The starting design was a 67-residue minibinder whose two helices lay against a nucleotidyltransferase domain-containing protein from Bacillota. Nothing here was measured: every structure and every effect on binding is a computed prediction.

Target sequence: MIDMQQKEALEAIKRIVIKHLRDTGARVYLFGSWVRGEQQHSSDIDVGVWYEYPLPSGTLSYLREALEESTIPYTVDLVDLTRTNSDFRESVFKEGKLWNA

Starting design: SPEEELQAFKRKWEGYYNNSLQDIERLKARKAAGLGTEEDALDIPALEQAAAVIRRIIERREREAAQ

Modelled complex:
């Protein structure tokens, strides 16, 4: 079950991620335990990014920096799904929650 | 059963982990042989991060099952 502070943290993370990927056409997925409400208080938040066209240089690095410098009390694992193994990527597409509908 | 669900989860996610490690090993060997590409330099860190995330997901699921 997700509490109000966790929900606010997810919304804050989502806003940061969507802002940095705006107009890129990238798809953003929440995956891992936070999708099903099975997270522990210290659980990392797993976020995957898939893009069909190359992102502007430095986009993911700036996004990681913005998440690390935020006041959000969770570690965000930002995964570049485009460059990962296809089996893993497909599992995220199937079981994850698309954030930027 | 909970134990069967855990083992099915581990089998699947350990597969993702192992496939990522094999890709990393292949790309690093190619780089060491002087045959690497610029794309390999971007792919290796992405695969390493994915492997680390997959490992944490497996370990967390194991801890939860033990409680």
């Amino acid at each position: 079950m997700i509490d109000m502070q966790q929900k606010e943290a997810l919304e804050a993370i989502k806003r940061i991620v969507i802002k940095h990927l705006r107009d890129t056409g990238a798809r953003v997925y929440l995956f891992g335990s936070w999708v099903r409400g099975e997270q522990q208080h210290s659980s990392d938040i797993d976020v995957g990014v898939w893009y069909e066209y190359p992102l502007p240089s430095g986009t993911l690095s700036y996004l990681r920096e913005a998440l690390e410098e935020s006041t959000i009390p969770y570690t965000v694992d930002l995964v570049d799904l485009t460059r990962t193994n296809s089996d893993f990527r497909e599992s995220v597409f199937k079981e994850g929650k698309l954030w930027n509908a | 059963s909970p134990e069967e669900e855990l083992q099915a989860f581990k089998r699947k996610w350990e597969g993702y982990y192992n496939n990522s490690l094999q890709d990393i090993e292949r790309l690093k060997a190619r780089k060491a042989a002087g045959l690497g590409t610029e794309e390999d330099a971007l792919d290796i860190p992405a695969l390493e991060q994915a492997a680390a995330v997959i490992r944490r997901i497996i370990e967390r699921r194991e801890r939860e099952a033990a409680q």

The binder's first helix set Trp13 and Tyr16 against Phe88 in a target helix. To either side, binder Lys12 formed a salt bridge with target Glu95, and binder Asp23 made a hydrogen bond to target Asn85.

The second helix began by gathering Glu39, Leu42, Asp43 and Ala46 around Arg83 in a target loop. Further along, its Ala50 and Ile54 met target Phe88, its Val53 and Ile57 rested on target Phe31, and its Arg56 paired with target Asp44 and Asp77. Toward the end, binder Arg61 lay near target Arg36, and binder Glu64 near target Glu38. Each round made one substitution in the working design, the best sequence found up to that point.

Round 1 made Arg55→Lys in the second helix, and computed binding stayed about level. Neither side chain held a lasting contact with the target, so exchanging one long, positively charged residue for another presumably gave the interface little to respond to. Arg55 was retained.

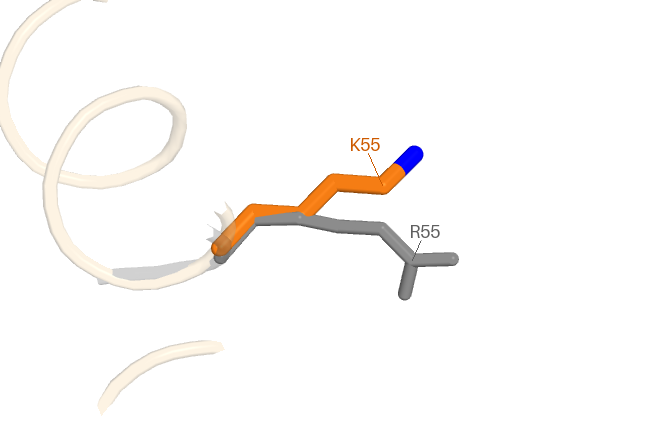
Arg55→Lys is shown with the old side chain in gray and the new one in orange; target residues, blue in close-ups, are too distant to be drawn here. Here and below, any dashes link polar atoms that lie close in one sampled model; the text follows the consensus of the predictions, so the two can differ.

Round 2 tried Leu47→Gln, which left the design about as likely to bind, by the model. Leucine in the second helix had rested against target Thr84. Glutamine kept that contact, reached target Asn85 and hydrogen-bonded to its backbone, while binder Asn19 gained a hydrogen bond to target Asp87. Polar groups must shed water to pair with each other, which may explain why the added bonds brought no net gain. Leu47 stayed.

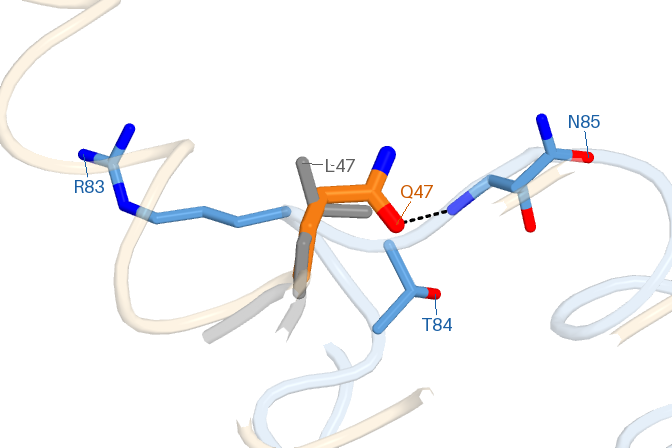
Leu47→Gln beside target Arg83, Thr84 and Asn85.

With Ala46→Leu in round 3, computed binding went down sharply. The small alanine had sat against target Arg83. With leucine, the model could not place the binder reliably, so the new contacts could not be read. Crowding by the larger side chain was a plausible cause, and the substitution was discarded.

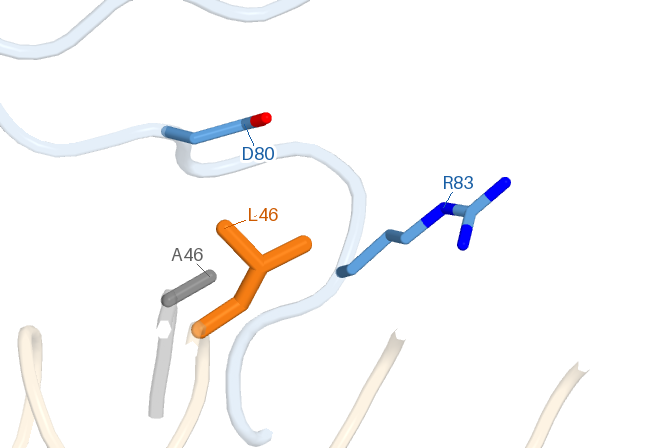
Ala46→Leu with target Asp80 and Arg83.

Round 4 introduced Tyr16→Phe in the first helix, and computed binding went up. Both rings lay against target Asp87, Phe88 and Ser91, and the only change elsewhere was that binder Ala50 lost touch with Phe88. The contacts therefore did not explain the gain. Phenylalanine is tyrosine without the hydroxyl, so it may have covered the same patch without the cost of partly burying a polar group. Phe16 entered the working design.

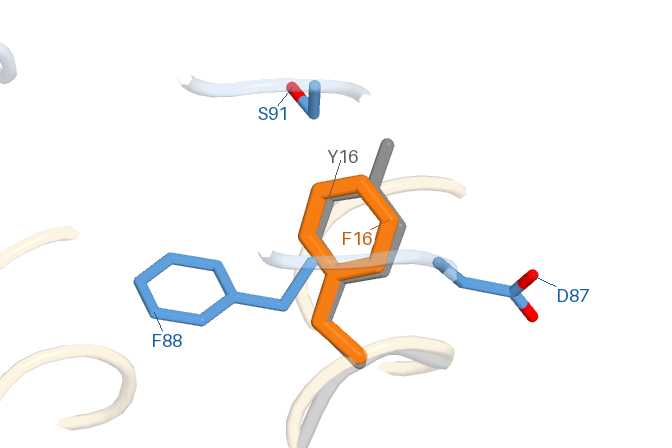
Tyr16→Phe against target Asp87, Phe88 and Ser91.

Phe16→Ile, in round 5, was expected to hurt binding. Isoleucine still met target Asp87 and Phe88 but no longer reached Ser91. Some contacts appeared nearby, including binder Trp13 with Ser91, while on the second helix Val53 left target Val79 and Ile57 left target Phe31 and Asp46. Isoleucine branches right next to the backbone, a shape that may have seated the helices less well than the flat ring did. Phe16 was kept.

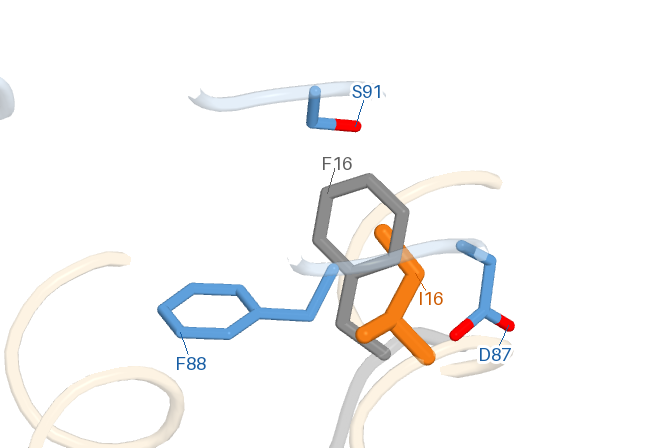
Phe16→Ile against target Asp87, Phe88 and Ser91.

Round 6 made Glu39→Ser, with little effect on computed binding. The glutamate, early in the second helix, had formed a salt bridge with target Arg83, which the short serine only grazed. That bridge appeared dispensable, perhaps because binder Asp43 already offered the arginine a negative partner. The working design was unchanged.

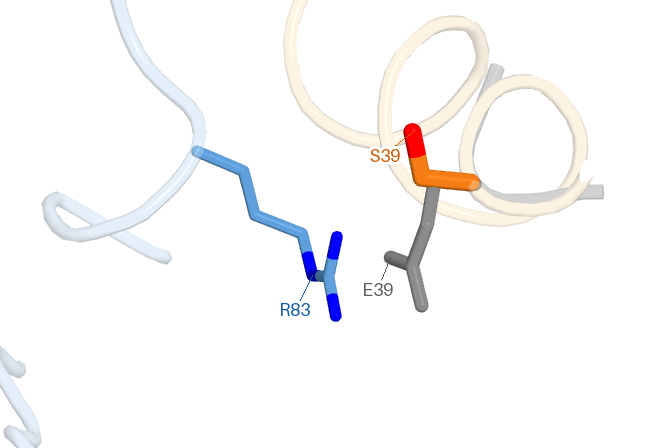
Glu39→Ser near target Arg83.

In round 7, Phe16→Trp made the design far less likely to bind, by the model. Tryptophan touched target Asp87, Phe88 and Ser91, just as phenylalanine had, but contacts broke elsewhere. Binder Asp23 lost its hydrogen bond to target Asn85, Val53 came away from target Phe31, and Arg56 lost its salt bridge to target Asp44. The larger double ring probably wedged the binder out of position, disturbing both helices. It was not carried forward.

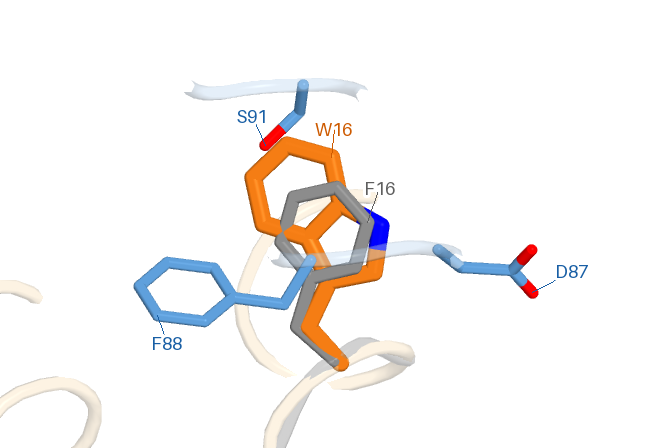
Phe16→Trp against target Asp87, Phe88 and Ser91.

Round 8 placed Arg60→Pro late in the second helix, and computed binding held about steady. In the working design, the arginine formed a salt bridge with target Asp46. Proline had no stable partner, but binder Arg56 picked up a bridge to Asp46, which may have compensated. Proline usually disrupts a helix because it cannot donate a backbone hydrogen bond; lying near the chain's end may have limited that cost. Arg60 remained.

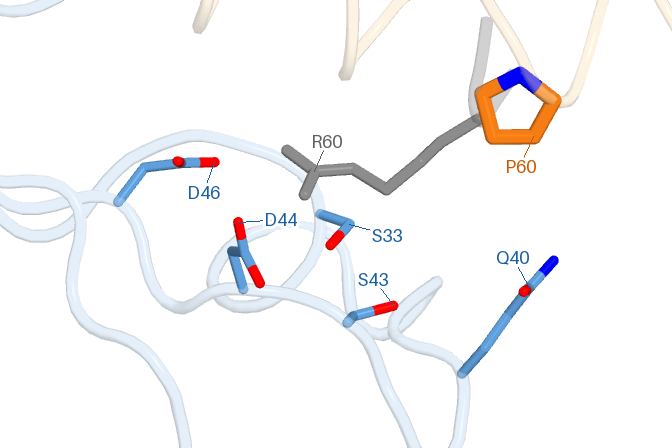
Arg60→Pro among target Ser33, Gln40, Ser43, Asp44 and Asp46.

Round 9 brought Glu64→Val, which was expected to help binding. Near the end of the second helix, glutamate had held its negative charge close to that of target Glu38. Valine settled against Glu38 instead, binder Arg61 gained a salt bridge to the same residue, and binder Ile57 reached target Gly32. Relief of repulsion was the likely reason, with the neutral side chain letting this end of the helix engage the target loop. Val64 joined Phe16 in the working design.

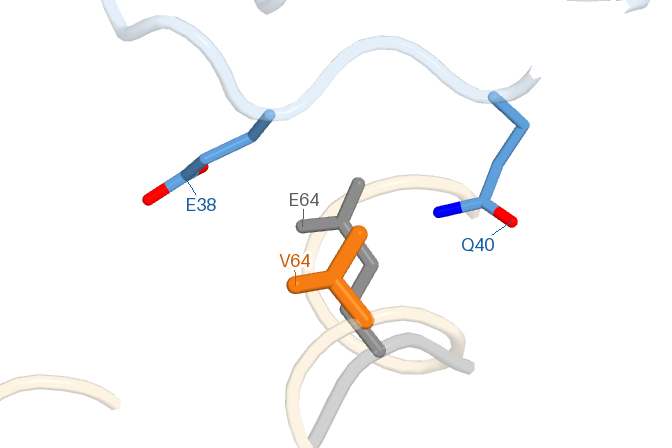
Glu64→Val beside target Glu38 and Gln40.

After Arg56→Asn in round 10, computed binding was about the same. Arginine had bridged from the second helix to target Asp44 and Asp77, whereas the shorter, neutral asparagine only brushed Asp44. Although the charges were well matched, the bridges seemed to contribute little overall, as often happens where water competes for charged groups. Arg56 was left in place.

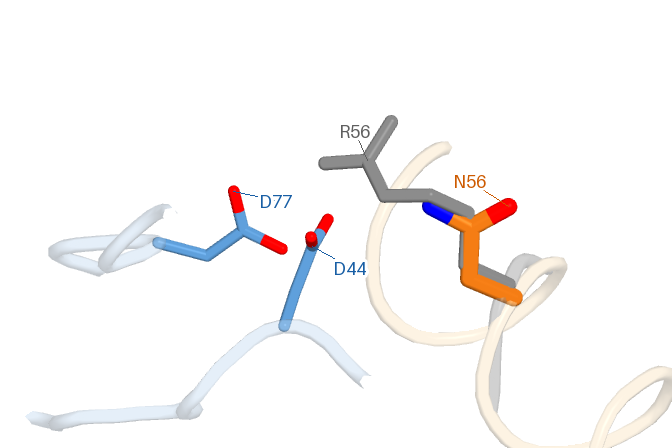
Arg56→Asn near target Asp44 and Asp77.

Round 11 applied Ala46→Leu to the updated working design, and computed binding went down steeply. This time the contacts could be read. Leucine touched target Arg83, as alanine had, but binder Glu39 and Leu42 both lost their hold on that arginine, and binder Ala50 left target Thr84. This supported the idea that a small residue at position 46 lets its neighbors approach the loop. Alanine was retained.

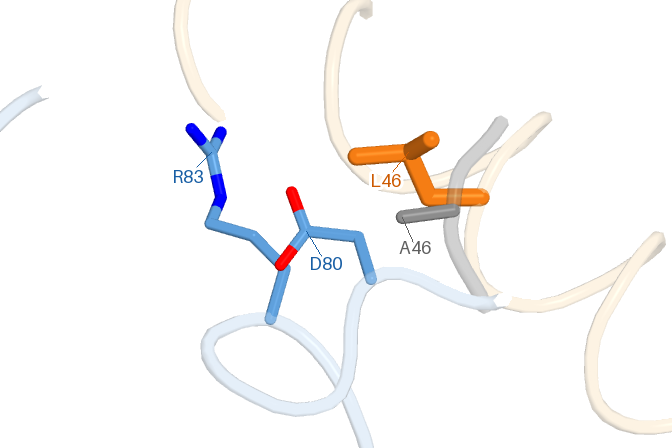
Ala46→Leu with target Asp80 and Arg83.

Arg56→Lys, in round 12, was expected neither to help nor to hurt. Lysine reproduced the arginine's salt bridges to target Asp44 and Asp77, suggesting that either flexible, positive side chain could suit this acidic patch. The working design kept its arginine.

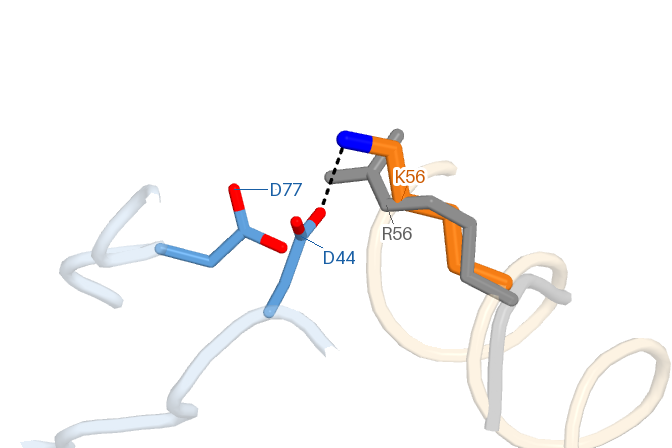
Arg56→Lys near target Asp44 and Asp77.

Round 13 made Asp23→Ser in the first helix, and the design became more likely to bind, by the model. Serine preserved the hydrogen bond to target Asn85, and binder Asn19 gained a backbone hydrogen bond with that same residue, although some packing along the second helix was lost. A small, neutral partner may have fitted the loop better, and would be easier to withdraw from water than a charged aspartate. Ser23 was carried forward with Phe16 and Val64.

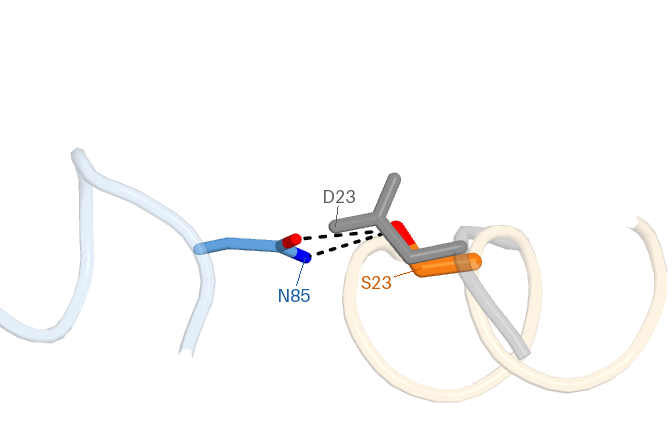
Asp23→Ser beside target Asn85.

Round 14 tried Phe16→Leu, and computed binding hardly moved. Leucine kept the contacts with target Asp87 and Phe88 and gave up Ser91, while binder Ala50 regained target Thr84. Since isoleucine had also lost Ser91, that loss alone was unlikely to explain its poorer result. Leucine has the same size but branches further from the backbone and suits a helix better, which pointed to shape, although the two were tried in different working designs. Phe16 stayed.

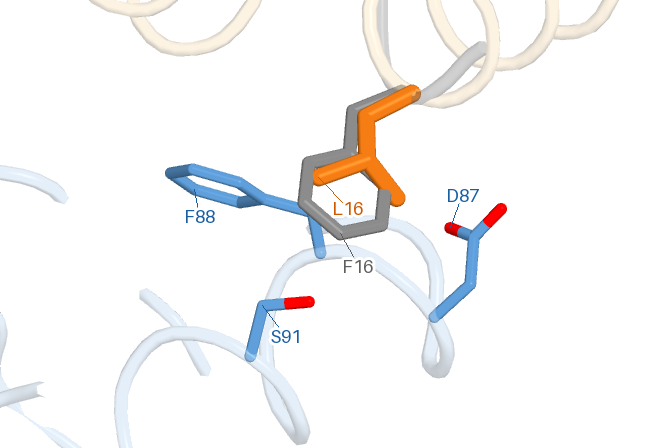
Phe16→Leu against target Asp87, Phe88 and Ser91.

In round 15, Arg56→Ile left the design roughly as likely to bind, by the model. The bridges to target Asp44 and Asp77 vanished, and isoleucine found no lasting contact, though binder Arg60 gained a hydrogen bond to target Ser43. Positive, polar and nonpolar residues had now fared alike at position 56, implying that it bore little of the load. The substitution was not adopted.

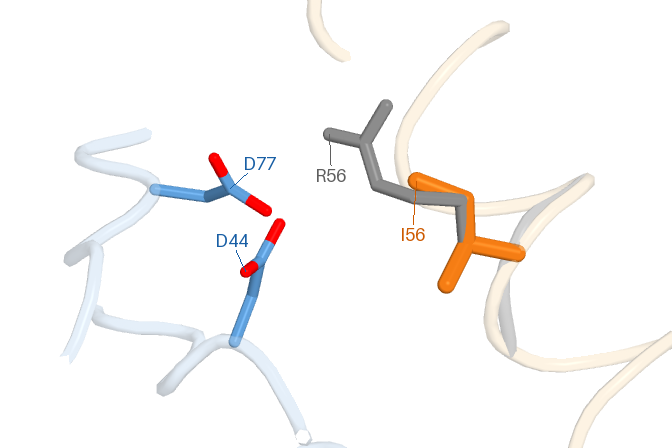
Arg56→Ile near target Asp44 and Asp77.

Round 16 introduced Arg61→Lys, with no clear shift in computed binding. Like arginine, lysine formed a salt bridge with target Glu38 while lying near the positive target Arg36, and it also leaned against Glu38. The balance of attraction and repulsion was presumably much the same. Arg61 was kept.

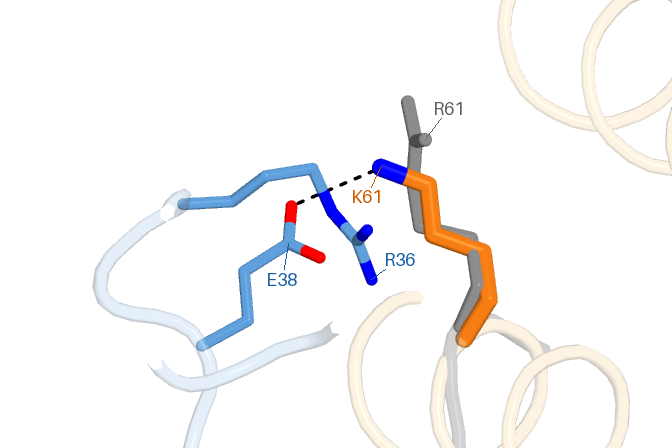
Arg61→Lys with target Arg36 and Glu38.

With Trp13→Phe in round 17, computed binding was essentially unchanged. Tryptophan in the first helix had pressed against target Phe88, whereas the smaller ring only skimmed target Ser91. Binder Ala50 also gained contact with target Thr84. Other binder residues, such as Phe16 and Ile54, may have covered Phe88 well enough without the tryptophan. Trp13 remained.

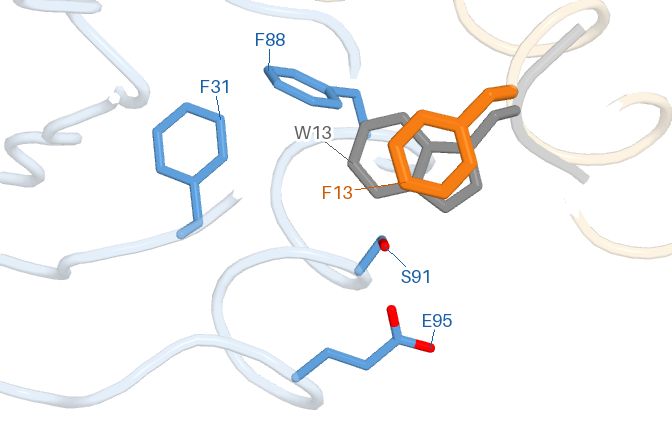
Trp13→Phe among target Phe31, Phe88, Ser91 and Glu95.

Round 18 made Arg61→His, which was expected to be about neutral for binding. Histidine hydrogen-bonded to target Arg36 and Glu38, where arginine had faced a like charge on the first and formed a salt bridge with the second. Histidine is mostly uncharged at neutral pH, so the loss of an attraction may have offset the relief of a repulsion. The working design stood.

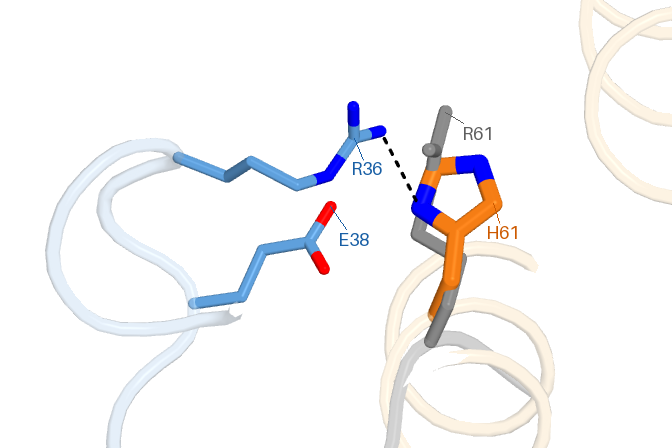
Arg61→His with target Arg36 and Glu38.

The best design overall carried Tyr16→Phe, Asp23→Ser and Glu64→Val, and by the model it was far more likely to bind than the starting design. Its interface was predicted with confidence.

Final design: SPEEELQAFKRKWEGFYNNSLQSIERLKARKAAGLGTEEDALDIPALEQAAAVIRRIIERRERVAAQ

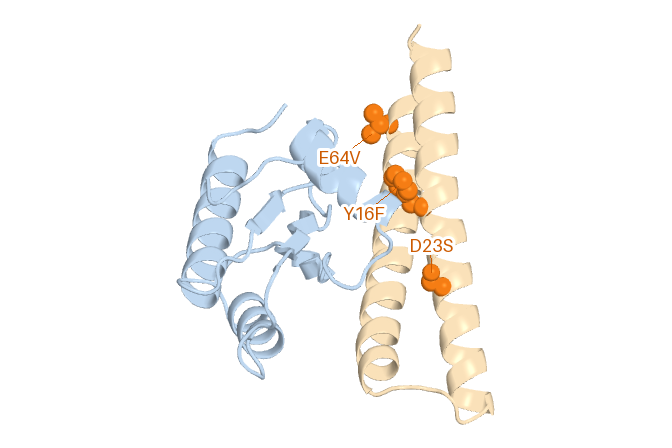
The whole final complex, with the target in pale blue, the binder in pale orange and the side chains changed by Tyr16→Phe, Asp23→Ser and Glu64→Val as orange spheres.

The predictions favored a binder with a closely fitted nonpolar center. Binder Trp13, Phe16, Ala50 and Ile54 surrounded target Phe88, while binder Val53 and Ile57 covered target Phe31, although positions 50, 53, 54 and 57 were never varied. Position 16 did best with phenylalanine or leucine, less well with tyrosine or isoleucine, and far worse with tryptophan. Against target Arg83, binder position 46 favored the small alanine, with Glu39, Leu42 and Asp43 arranged around it.

Toward the edges, the model preferred neutral residues to acids at two binder sites: a small hydrogen-bonding serine at position 23, facing target Asn85, and a nonpolar valine at position 64, facing target Glu38. The salt bridges from binder positions 39, 56, 60 and 61 could each be given up singly at little predicted cost. What the predictions argued against was extra bulk at positions 16 and 46, branching next to the backbone at position 16, and negative charge facing the target's Asn85 or Glu38.